The target is a DUF721 domain-containing protein from Flavobacteriales, possibly a single domain of it: MRSNEAKPLKAAIQQFIRAHRMQARLDEVDVTKAWHAAFGSYVERQTRSIRLQEGGKLWVKLDSGPLKEELAMSKGQIVERLNEELGRKIVHELIIQ

The starting design is a 63-residue minibinder: SKVEKEIKIVEKLIEKVKDENDKKLLRRILDIIVESNKGDDKKALSTLKPLRRAIERQLAAEA

The site is a helical stretch of the target from Pro8 to Asp30. Leu9, Ala12, Ile13, Phe16, Ile17, Met22, Leu26 and Val29 make it largely hydrophobic, with polar groups from Lys10, Gln14, His20, Arg25 and Asp30. All structures and binding outcomes here are computer predictions, not measurements.

Every substitution is in the binder. The starting design, which has no reliable placement on the target, is the current lead until something improves on it.

## Step 1: Leu25 and Thr47

Arginine in place of Leu25, with isoleucine in place of Thr47, leaves predicted binding about the same. These positions lie in helices 2 and 3 respectively. Neither design docks convincingly, and the pair is not kept.

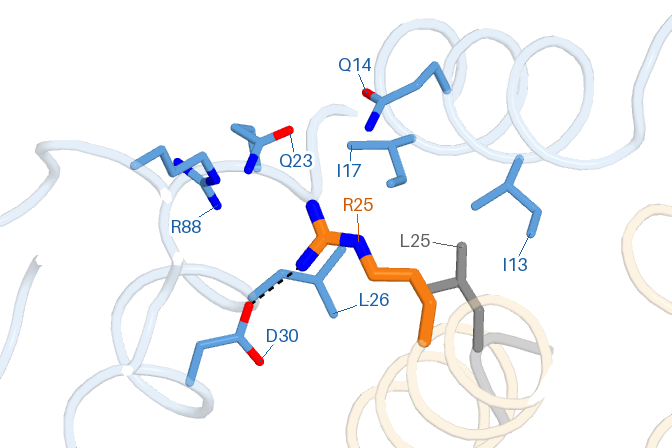
Arginine in place of Leu25, with the old side chain gray, the new one orange, and target residues including Ile13, Ile17 and Leu26 blue. Dashes in these pictures mark polar contacts in a single prediction; some don't hold up in repeat predictions, and the text doesn't count them.

## Step 2: Pro50

Phenylalanine in place of Pro50 makes a poorer predicted binder. Removing a proline might be expected to steady helix 3, but the docking stays uncertain and offers no explanation.

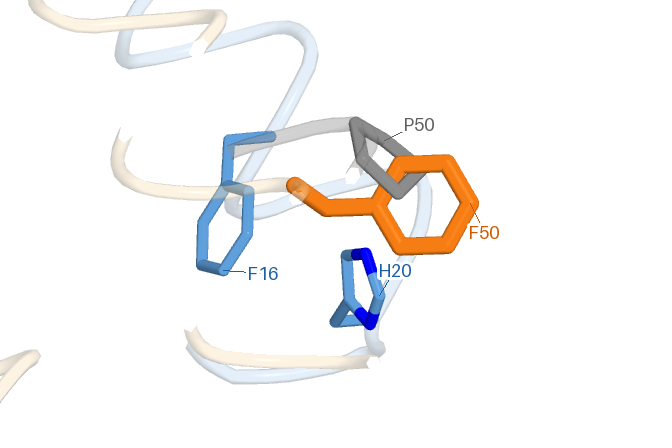
Phenylalanine in place of Pro50, with target Phe16 and His20.

## Step 3: Leu51

With arginine in place of Leu51, the design is again a poorer predicted binder. A charge may be unwelcome at this hydrophobic position in helix 3, though no dependable contacts confirm that.

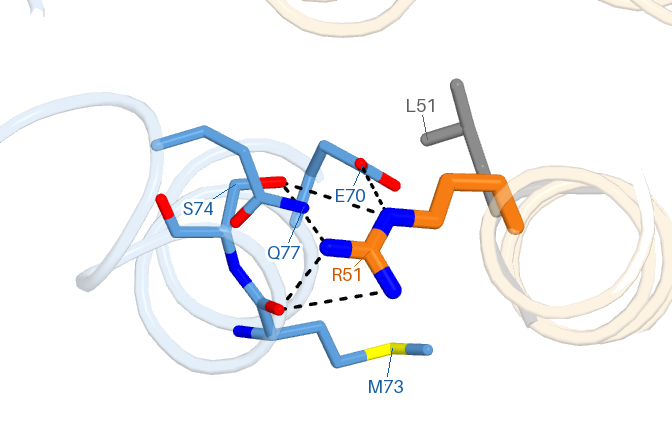
Arginine in place of Leu51, the old binder overlaid on the new pose, with target Glu70, Met73, Ser74 and Gln77.

## Step 4: Ile29 and Leu51

Valine in place of Ile29 and alanine in place of Leu51 together give a poorer predicted binder. Both trim hydrophobic bulk, from helices 2 and 3, but the placement is unresolved and their effects cannot be separated.

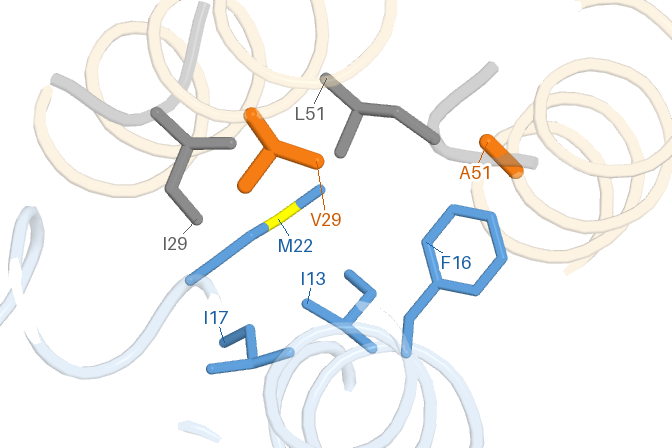
Valine in place of Ile29 and alanine in place of Leu51, with target Ile13, Phe16, Ile17 and Met22.

## Step 5: Leu26

Serine in place of the binder's Leu26 yields a poorer predicted binder. A small polar group plausibly takes away packing on helix 2, an inference from chemistry alone since the docking remains unsettled.

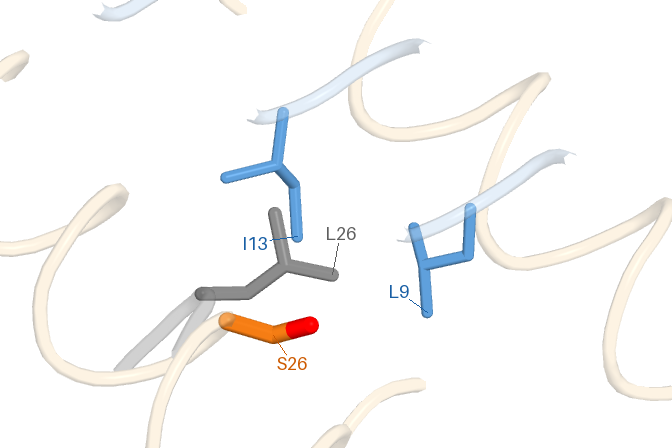
Serine in place of Leu26, with target Leu9 and Ile13.

## Step 6: Ile29

The variant with tyrosine in place of Ile29 is a poorer predicted binder. The ring may fit badly on helix 2, but there is no trustworthy complex in which to check.

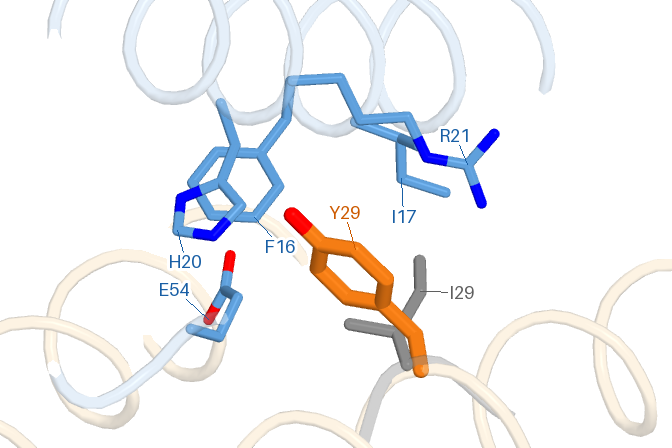
Tyrosine in place of Ile29, the old binder overlaid on the new pose, with target Phe16, Ile17 and His20.

## Step 7: Ile32

Phenylalanine in place of Ile32, on helix 2, makes little difference to predicted binding. The binder still finds no definite seat, and the starting design remains the current lead.

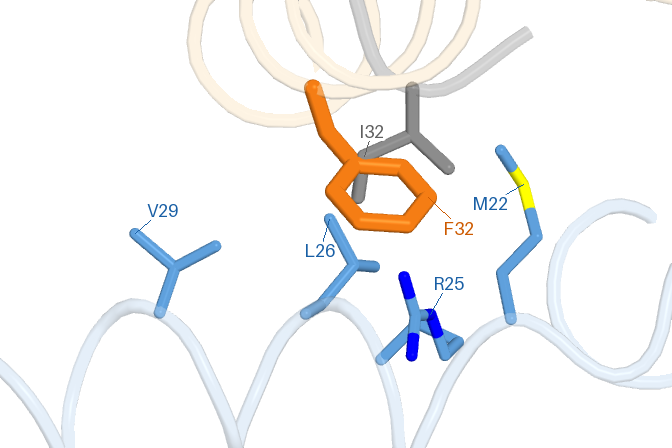
Phenylalanine in place of Ile32, with target Met22, Arg25, Leu26 and Val29.

## Step 8: Ser46 and Ile55

Histidine in place of Ser46, together with leucine in place of Ile55, produces a better predicted binder, which becomes the current lead. The complex is now well enough defined to read. Yet on helix 3, His46 makes no consistent target contact and Leu55 only grazes the target's Leu9. The benefit may be indirect, perhaps through how the helix sits within the binder, and neither substitution can claim it alone.

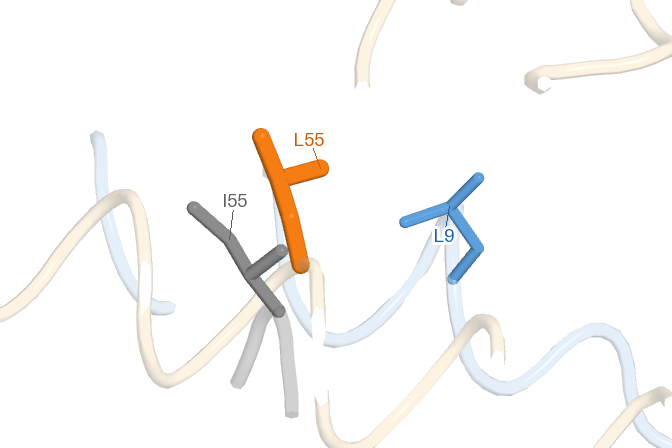
Leucine in place of Ile55, with target Leu9.

## Step 9: Pro50 and Gln58

Valine in place of Pro50 plus lysine in place of Gln58 gives a poorer predicted binder. In the current lead's helix 3, Pro50 brushes target Phe16 and Gln58 rests against target Leu9 and Ala12. The variant loses its defined placement, and either change could be responsible.

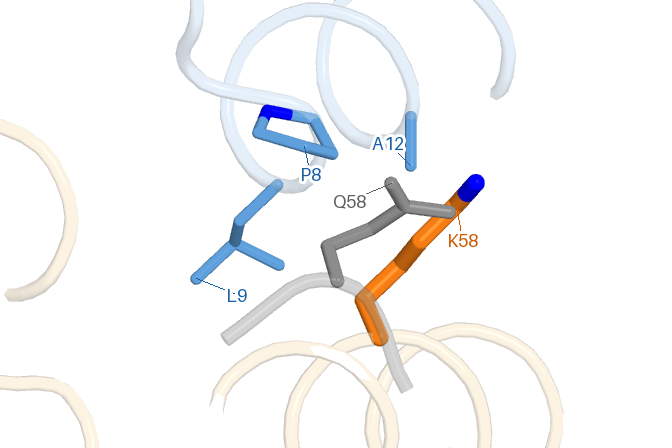
Lysine in place of Gln58, with target Pro8, Leu9 and Ala12.

## Step 10: Leu26

Alanine in place of the binder's Leu26 makes a far poorer predicted binder. The leucine lies against target Ile13, and without it the docking becomes unreliable. Alanine suits helices well, so this result and the earlier serine suggest that hydrophobic reach is what matters.

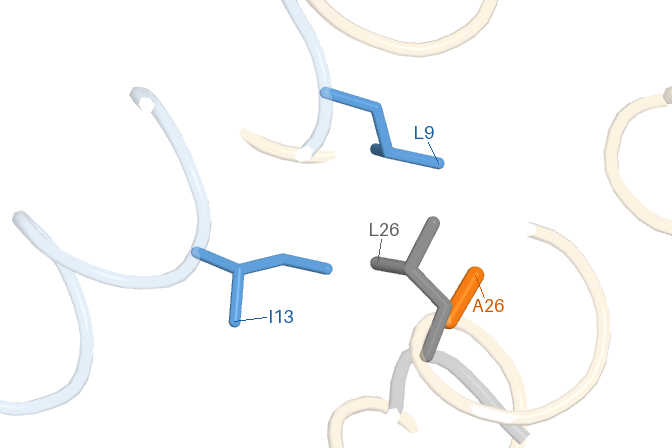
Alanine in place of Leu26, with target Leu9 and Ile13.

## Step 11: Val17 and Glu62

With isoleucine in place of Val17 and phenylalanine in place of Glu62, predicted binding is essentially unchanged. Loop residue 17 keeps its contact with target Leu9, while position 62 on helix 3 goes from skimming that leucine to leaning on target Glu5. Binder Gln58 gains a hydrogen bond to the target's Leu9 backbone, but binder Asp22 stops packing against target Lys10. The gains and losses may cancel, and neither substitution is carried forward.

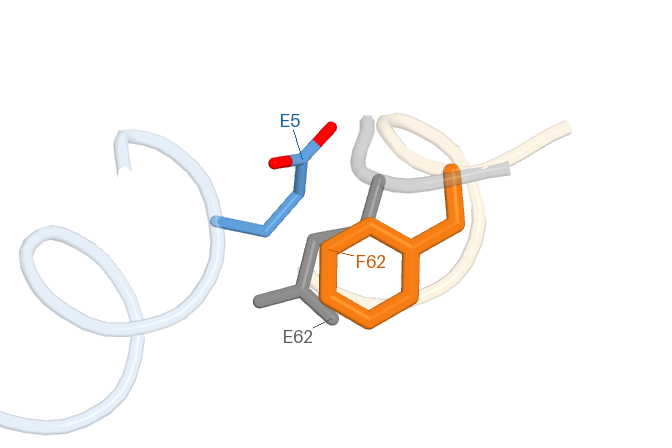
Phenylalanine in place of Glu62, the old binder overlaid on the new pose, with target Glu5.

## Step 12: Ile32

Methionine in place of Ile32 results in a poorer predicted binder. Both side chains meet target Met22, Arg25, Leu26 and Val29, so the losses lie elsewhere. Binder Ile29 and Ile33 come away from target Phe16, and binder Asp19 loses its salt bridge to target Lys10. The longer, more flexible side chain may shift the seating of helix 2.

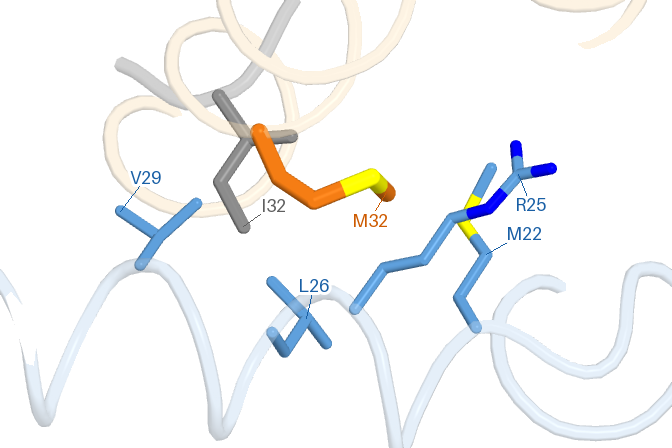
Methionine in place of Ile32, with target Met22, Arg25, Leu26 and Val29.

## Step 13: Ile32

With tryptophan in place of Ile32, the design is a much poorer predicted binder. It no longer docks reliably, probably because the indole is too large for the patch that isoleucine occupies. Phenylalanine is neutral in step 7, but that design has no defined interface to lose.

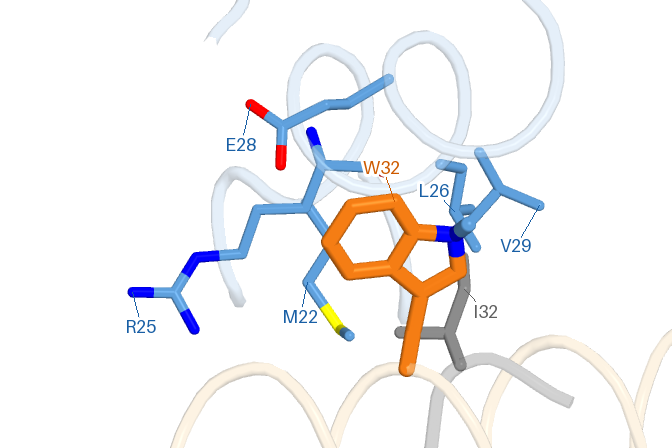
Tryptophan in place of Ile32, with target Met22, Arg25, Leu26 and Val29.

## Step 14: Ile29

Tyrosine in place of Ile29, now tried on the step 8 design, gives a far poorer predicted binder. The isoleucine nestles among target Phe16, Ile17 and Met22, whereas the variant has no settled position. A broad ring with a polar tip presumably fits that hydrophobic cluster badly, consistent with step 6.

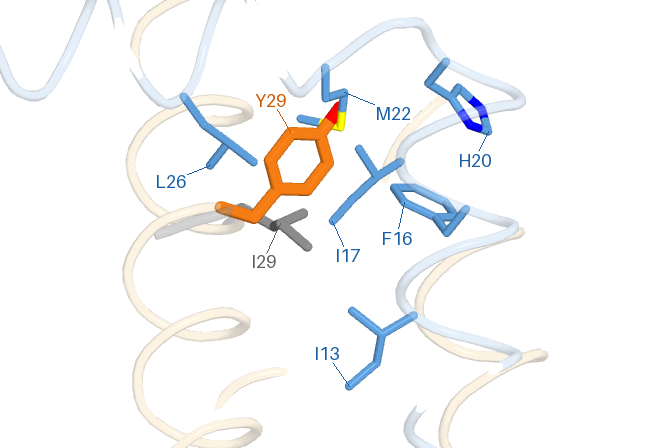
Tyrosine in place of Ile29, the variant overlaid on the earlier pose, with target Phe16, Ile17 and Met22.

## Step 15: Val17

Putting tryptophan in place of Val17 leaves a much poorer predicted binder. The valine's contact with target Leu9 gives way to uncertain docking. Since isoleucine appears tolerated in step 11, this loop position may accept a little extra bulk but not an indole.

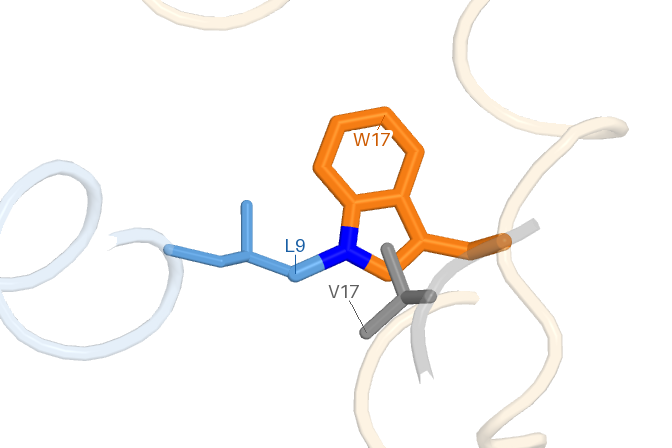
Tryptophan in place of Val17, with target Leu9.

## Step 16: Ala54

Methionine in place of Ala54 makes a better predicted binder and joins the current lead. Alanine has no lasting target contact, while methionine reaches from helix 3 to target Ala12 and Ile13, probably covering hydrophobic surface that was underused. Binder Arg28 also gains a hydrogen bond to the backbone of target Leu26. The improvement comes even though target Lys10 loses its salt bridge with binder Asp19 and its packing with binder Asp22.

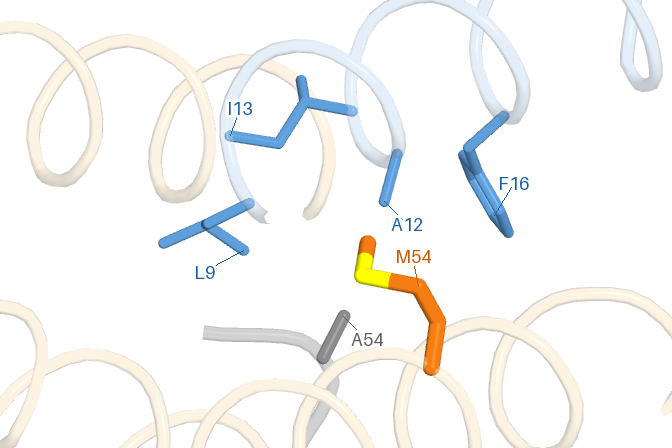
Methionine in place of Ala54, with target Leu9, Ala12, Ile13 and Phe16.

## Step 17: Arg28 and Met54

Phenylalanine in place of Arg28, combined with tyrosine in place of Met54, yields a far poorer predicted binder. Besides its hydrogen bond, Arg28 on helix 2 lies along target Leu26 and Val29 and forms a salt bridge with target Asp30. Phenylalanine cannot pair with that charge, and tyrosine may be too rigid for methionine's place against target Ala12 and Ile13. Either or both could explain why the docking becomes uncertain.

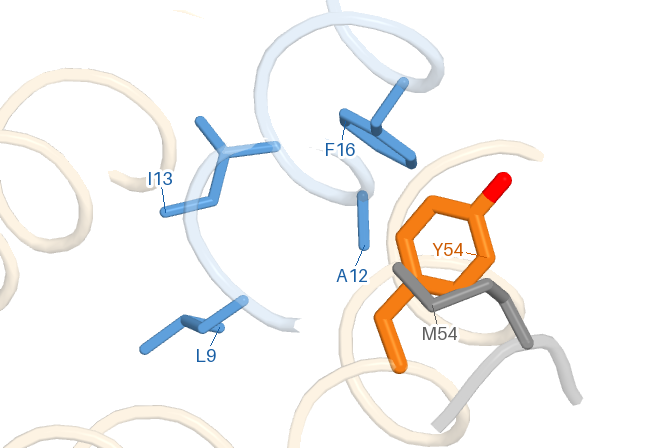
Tyrosine in place of Met54, with target Leu9, Ala12, Ile13 and Phe16.

## Step 18: Arg28

Lysine in place of Arg28 gives a better predicted binder and is kept. Lysine preserves the salt bridge to target Asp30 but gives up arginine's hydrogen bond and packing, while binder Ile32 regains contact with target Val29. The charge seems to be the useful part, and a slimmer side chain may leave Ile32 more room.

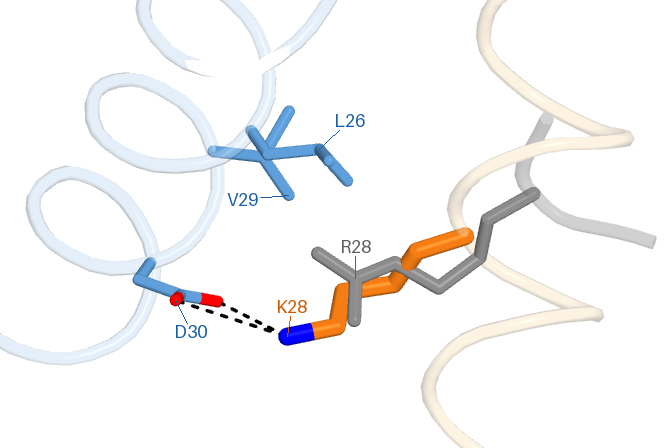
Lysine in place of Arg28, with target Leu26, Val29 and Asp30.

## The resulting design

The best design overall is the one from step 18: SKVEKEIKIVEKLIEKVKDENDKKLLRKILDIIVESNKGDDKKALHTLKPLRRMLERQLAAEA

It carries lysine in place of Arg28, histidine in place of Ser46, methionine in place of Ala54 and leucine in place of Ile55. It is a far better predicted binder than the start, with a confidently modelled interface.

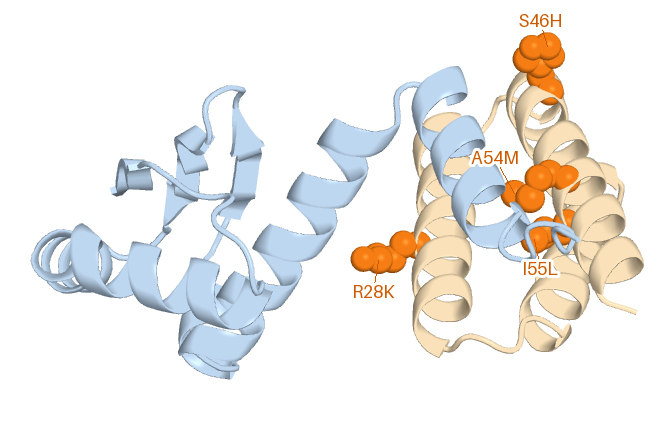
The final complex, with the target pale blue, the binder pale orange and the side chains that differ from the start as orange spheres.

## What this target wants

The predictions favor an aliphatic face on the binder's helix 2. Its Leu25, Leu26, Ile29, Ile32 and Ile33 together cover the target's hydrophobic strip from Ile13 to Val29. Complementary charges flank that face, with binder Asp22 pairing with target Lys10 and binder Lys28 with target Asp30.

Helix 3 supplies a second row of contacts. Its Thr47 and Leu51 meet target Phe16, and its Gln58 joins loop residue Val17 on target Leu9. At position 54, a long, flexible hydrophobic side chain is favored for reaching target Ala12 and Ile13. Binder His46 and Leu55 are favored as a pair, for reasons the contacts do not reveal.

The predictions argue against shortening binder Leu26, against tryptophan at 17 or 32, against tyrosine at 29, and even against methionine at 32. Where a branched aliphatic side chain already fits, they favor leaving it alone and adding reach where a small one falls short of the target.